The starting design is an 81-residue helical minibinder that lies against the strands of an Ig-like domain from human obscurin-like protein 1. All structures and binding effects described here come from computation, and only experiments could confirm them.

Target sequence: PCFLRFPRPVRVVSGAEAELKCVVLGEPPPVVVWEKGGQQLAASERLSFPADGAEHGLLLTAALPTDAGVYVCRARNAAGEAYAAAAVT

Starting binder sequence: MSKSDVREIIREVERARDNADAEEAIRIYRRVKDRLYAFPSPYARYAAGLMQSIAENPDYPPKDLKEVLDRAIRFLRRAAN

The binder meets the target with its third and fourth helices and the loop between them. On helix 3, Tyr46 and Leu50 rest against target Tyr83, while Gln52, Ser53 and Glu56 gather around target Phe6. The loop lays Tyr60 over target Ala86 and Ala87, and helix 4 covers target Val70 with Asp64, Glu67 and Val68. Each trial mutates the best binder so far, called the reference, beginning with this design.

The first trial is Leu50Gly+Glu67Lys. Leu50 touches target Tyr83 and Ala84, and Glu67 touches target Val70. The variant ranks far worse, and no reliable bound arrangement emerges. Glycine removes a hydrophobic side chain and tends to destabilize helices, a plausible cause, although the charge reversal at position 67 may also contribute.

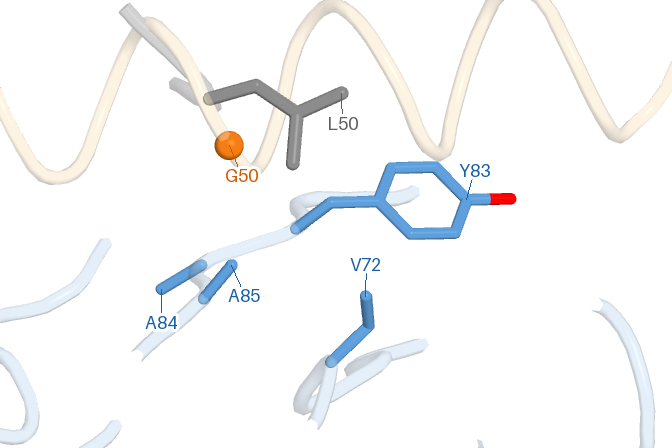
Leu50Gly near target Val72, Tyr83, Ala84 and Ala85, with the old side chain in gray, the new one in orange and target residues in blue. In every panel, a dashed line is a polar contact in that particular model; the text goes by what most predictions agree on, which may be fewer bonds.

Tyr60Trp changes the loop tyrosine, which lies on target Ala86 and Ala87 and hydrogen-bonds to the backbone of Ala85. Predicted binding is improved, and this variant becomes the reference. Tryptophan gives up the hydrogen bond but spreads across target Val70, Ala85, Ala86 and Ala87. Small alanine side chains leave room for a broad ring, so the added nonpolar coverage probably outweighs the lost bond.

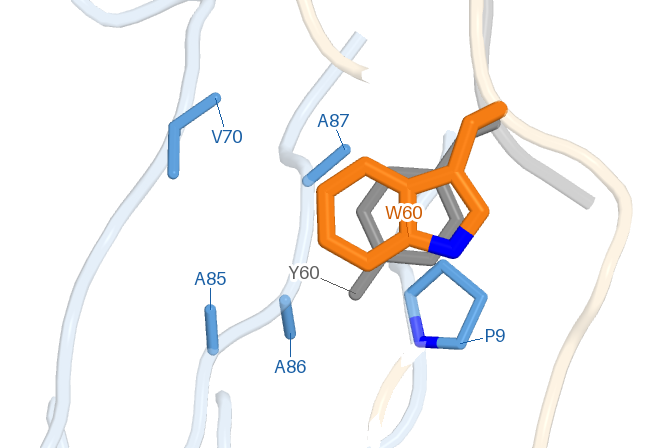
Tyr60Trp with target Pro9, Val70 and Ala85 to Ala87.

Tyr46His+Glu56Arg alters two helix 3 residues, the first touching target Glu81 and Tyr83 and the second target Phe6. The pair ranks about level with the reference and is not kept. Both new side chains retain those partners, and His46 adds a hydrogen bond to the backbone of target Glu81. An extra bond need not bring a net gain, since polar groups must give up water to form it.

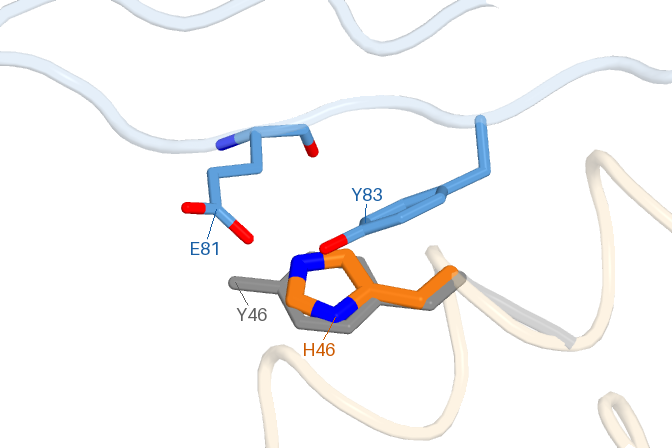
Tyr46His beside target Glu81 and Tyr83.

Asp59Asn+Trp60Glu replaces both the tryptophan over the target's alanines and its loop neighbor, which in the reference forms a salt bridge with target Arg11. Predicted binding is greatly reduced, and the binder cannot be placed with confidence. A carboxylate is probably a poor substitute for a ring on a nonpolar surface, but neutralizing Asp59 could share the blame.

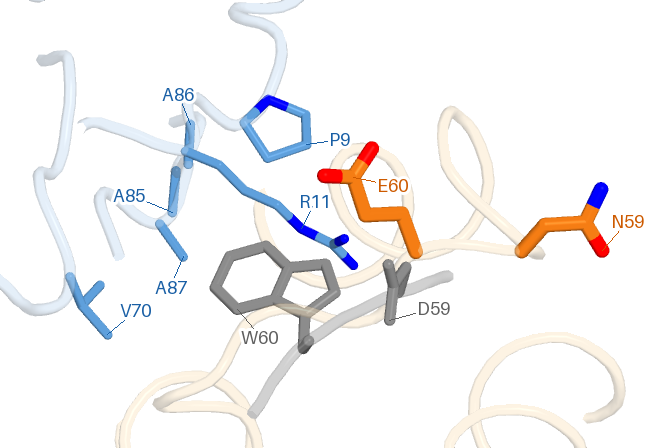
Asp59Asn+Trp60Glu overlaid on the reference pose, with target Arg11, Val70 and Ala85 to Ala87.

Ser53Glu concerns a helix 3 serine that sits against target Phe6 and Ala85 and hydrogen-bonds to the latter's backbone. This mutation alone ranks far worse, leaving no dependable model of the complex. Serine likely fits where the helix comes close to the target strand. Glutamate is longer, carries a charge and lacks serine's hydroxyl donor.

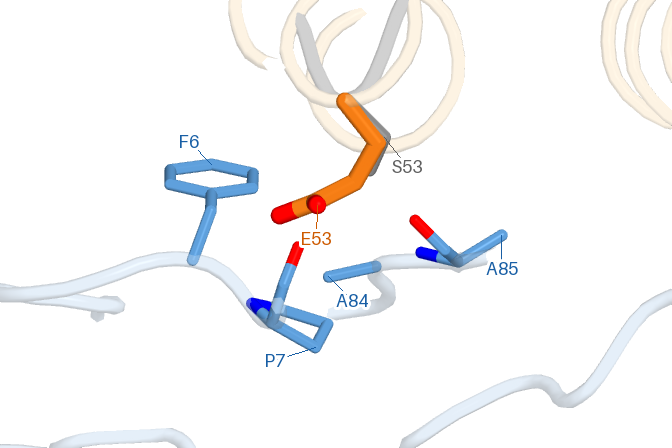
Ser53Glu overlaid on the reference pose, among target Phe6, Pro7, Ala84 and Ala85.

In the loop, Asn57His replaces a residue that touches target Pro9 in the reference. Predicted binding is essentially unchanged, so asparagine stays. Histidine contacts target Phe6, Arg8 and Pro9 and hydrogen-bonds to the Phe6 backbone. The contacts do not explain why this brings no benefit.

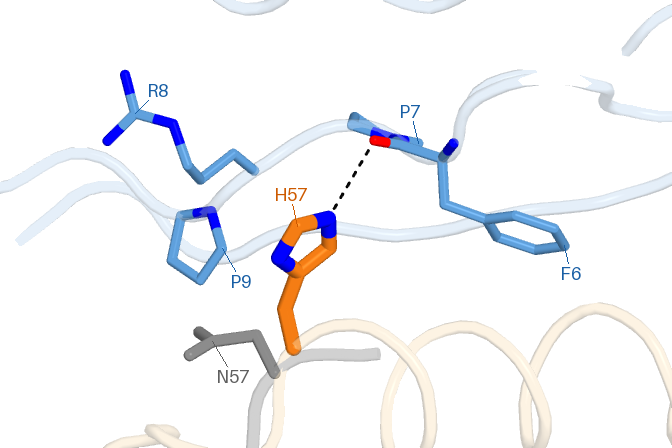
Asn57His next to target Phe6, Pro7, Arg8 and Pro9.

Arg30Asn falls on helix 2, where the arginine has no lasting contact with the target. The variant ranks about the same and is set aside. Asparagine finds no partner either, as expected of a position outside the interface.

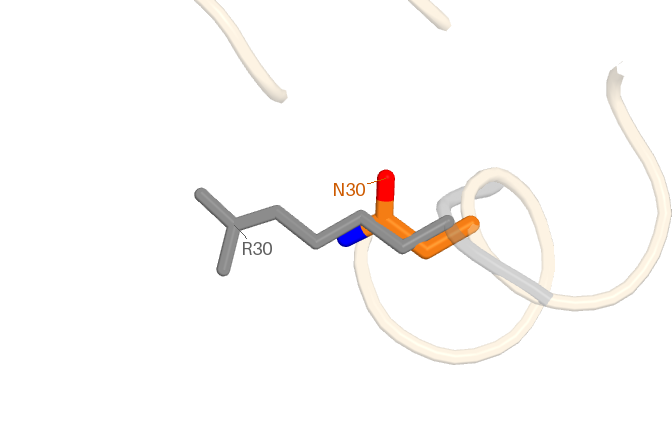
Arg30Asn, with no target residue near enough to draw.

Trp60Phe+Glu67Ile changes the ring covering target Val70 and Ala85 to Ala87, together with a helix 4 contact to Val70. The result ranks worse. Phe60 reaches only target Ala86, Ile67 still meets target Val70, and binder Arg71 loses its contact with target Val72. The smaller ring's reduced coverage is a likely cause, though the two mutations are not separated.

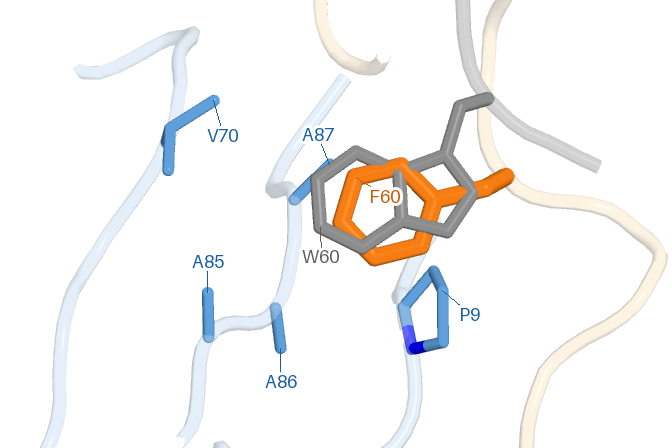
Trp60Phe with target Pro9, Val70 and Ala85 to Ala87.

Asp59Gly+Trp60Tyr replaces the aspartate paired with target Arg11 and returns the ring over the alanines to tyrosine. Predicted binding is reduced. Gly59 has no stable partner, while Tyr60 recovers its bond to the target Ala85 backbone but otherwise rests only on Ala87. This agrees with the earlier preference for tryptophan, and any further cost of losing the salt bridge remains unresolved.

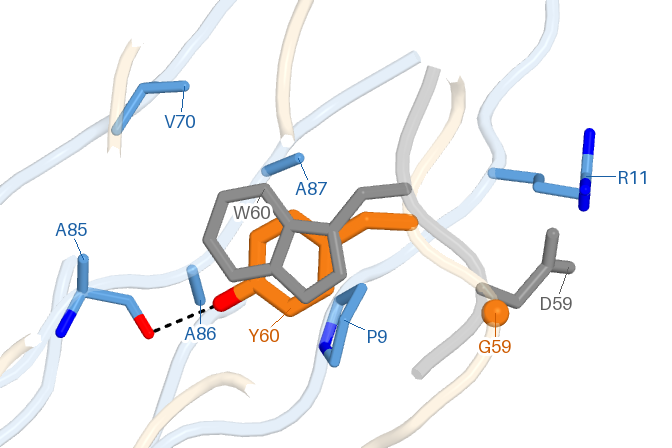
Asp59Gly+Trp60Tyr with target Arg11, Val70 and Ala85 to Ala87.

Tyr46Phe removes the hydroxyl from the helix 3 ring that leans on target Glu81 and Tyr83. The ranking hardly moves, and the reference stands. Phenylalanine keeps both contacts. Together with the histidine variant, this suggests that several kinds of ring serve here and that the hydroxyl is dispensable.

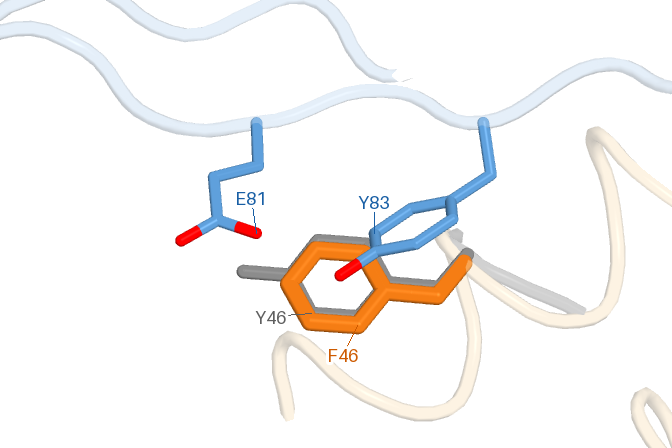
Tyr46Phe beside target Glu81 and Tyr83.

Glu8Arg reverses a charge on binder helix 1, at a residue with no persistent target contact. Predicted binding is about the same, and the mutation is not carried forward. The arginine also stays clear of the target, probably too distant for its charge to matter.

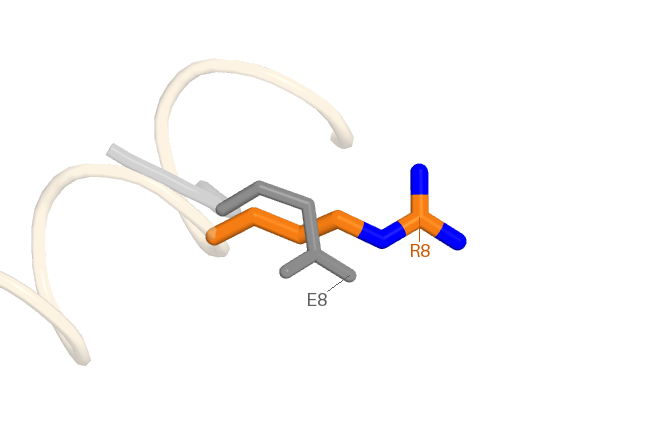
Binder mutation Glu8Arg, with no target residue within drawing range.

Asp64Asn+Phe75Trp modifies helix 4, where Asp64 touches target Gly69, Val70 and Ala87, and Phe75 touches target Tyr83. The pair ranks far worse and yields no trustworthy bound structure. The aspartate's charge may matter, or tryptophan may be too bulky at position 75, but this trial cannot distinguish the two.

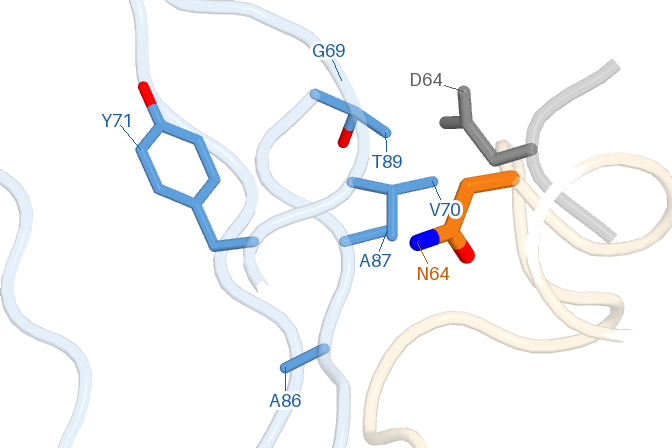
Asp64Asn overlaid on the reference pose, near target Gly69, Val70, Ala87 and Thr89.

Ser53Arg+Pro61Ser replaces the serine bonded to the target Ala85 backbone and a loop proline resting on target Thr89. Predicted binding is sharply reduced, with the binder's placement left uncertain. As with glutamate, a long charged side chain may not fit at position 53, although losing proline could also loosen the loop.

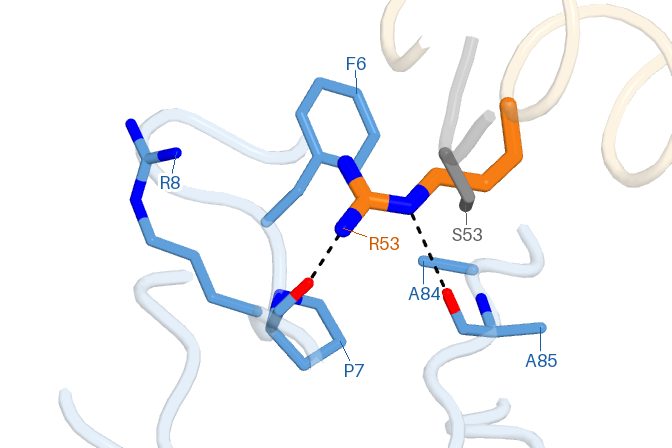
Ser53Arg among target Phe6, Pro7, Arg8, Ala84 and Ala85.

Pro61Glu+Arg71Glu changes that same proline and a helix 4 arginine that touches target Val72 and, in the starting design, forms a salt bridge with target Glu35. The variant ranks better and becomes the reference, with Trp60 retained. Glu61 keeps the contact with target Thr89 and adds a salt bridge to target Arg11, while Glu71 has no steady partner.

Helix 3 also settles differently. Tyr46 trades target Glu81 for Val72, and Leu50 moves from target Tyr83 and Ala84 to Val72 and Ala85. The gain could come from the new charge pair, from hydrophobic side chains taking over the surface that Arg71 leaves, or from both.

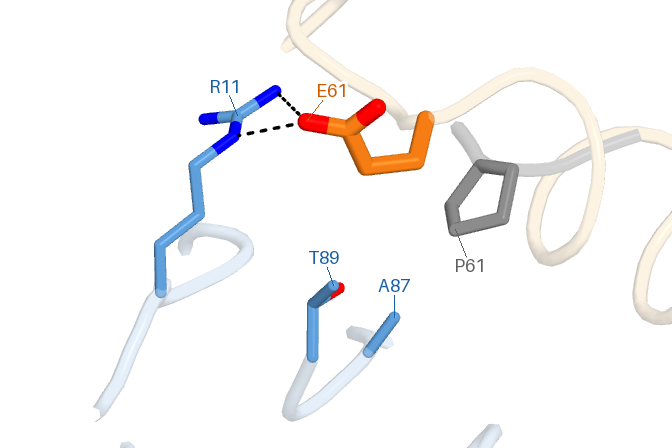
Pro61Glu with target Arg11, Ala87 and Thr89.

Gly49Met adds a side chain to helix 3 where glycine only grazes target Phe6, Tyr83 and Ala84. It ranks far worse than the new reference. Methionine reaches target Ala82, and binder Arg45 gains a hydrogen bond to the target Glu81 backbone. However, Tyr46 and Leu50 both leave target Val72 for Glu81 and Tyr83 respectively, and Leu50 also loses target Ala85. The added bulk probably keeps the helix from seating closely.

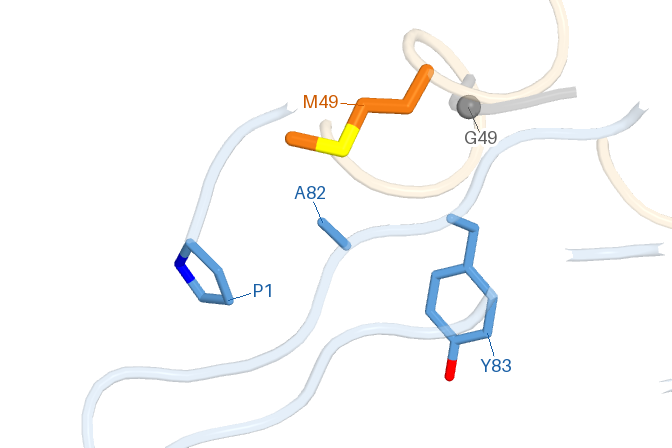
Gly49Met near target Pro1, Ala82 and Tyr83.

Pro42Thr replaces a proline early in helix 3 that lightly brushes target Glu81 and Tyr83. Predicted binding is greatly reduced, so the reference is retained. Thr42 makes no lasting contact. Tyr46 leaves target Val72 and hydrogen-bonds to Glu81, Leu50 swaps target Ala85 for Tyr83, and Asn57 loses a hydrogen bond to the target Phe6 backbone. Such widespread changes suggest that proline helps set the position of the helix.

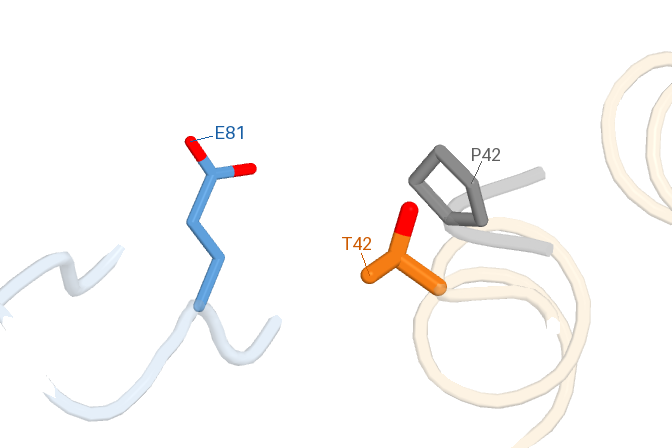
Pro42Thr beside target Glu81.

The best design overall carries Tyr60Trp+Pro61Glu+Arg71Glu. It ranks far better than the start, and its interface is predicted with confidence.

Final binder sequence: MSKSDVREIIREVERARDNADAEEAIRIYRRVKDRLYAFPSPYARYAAGLMQSIAENPDWEPKDLKEVLDEAIRFLRRAAN

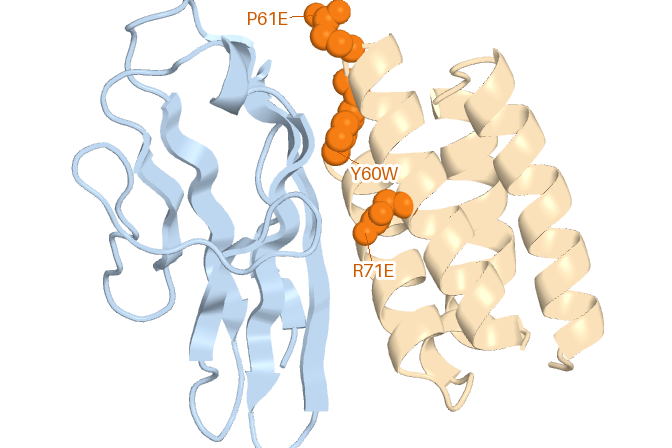
The final complex, with the target in pale blue, the binder in pale orange and the side chains of Tyr60Trp, Pro61Glu and Arg71Glu as orange spheres.

Against this target, the predictions favor broad nonpolar coverage of the alanine-rich strand, with complementary charges around it. The clearest preference is for tryptophan at binder position 60, which in the final model covers target Pro9 and Ala85 to Ala87. Beside it, acidic residues at 59 and 61 pair with target Arg11, although Glu61 is favored only as tested, together with Glu71. Toward the other end, binder Arg45 pairs with target Glu81.

On helix 3, the favored arrangement has a ring at 46 and leucine at 50 over target Val72, a small Ser53 bonded to the target Ala85 backbone, glycine at 49 and proline at 42. Binder Gln52, Glu56 and Asn57 engage the target's Phe6 loop, Glu67 and Val68 cover target Val70, and Asp64 hydrogen-bonds to target Thr89.

The predictions argue against bulk at 49, long charged side chains at 53, smaller or acidic residues at 60 and threonine at 42. Leu50, Asp64 and Phe75 are prudent to keep, though the evidence for them comes only from paired mutations. The changes tried on helices 1 and 2 offer no predicted gain, whereas residues that scarcely touch the target can matter greatly when they lie on the binding helix.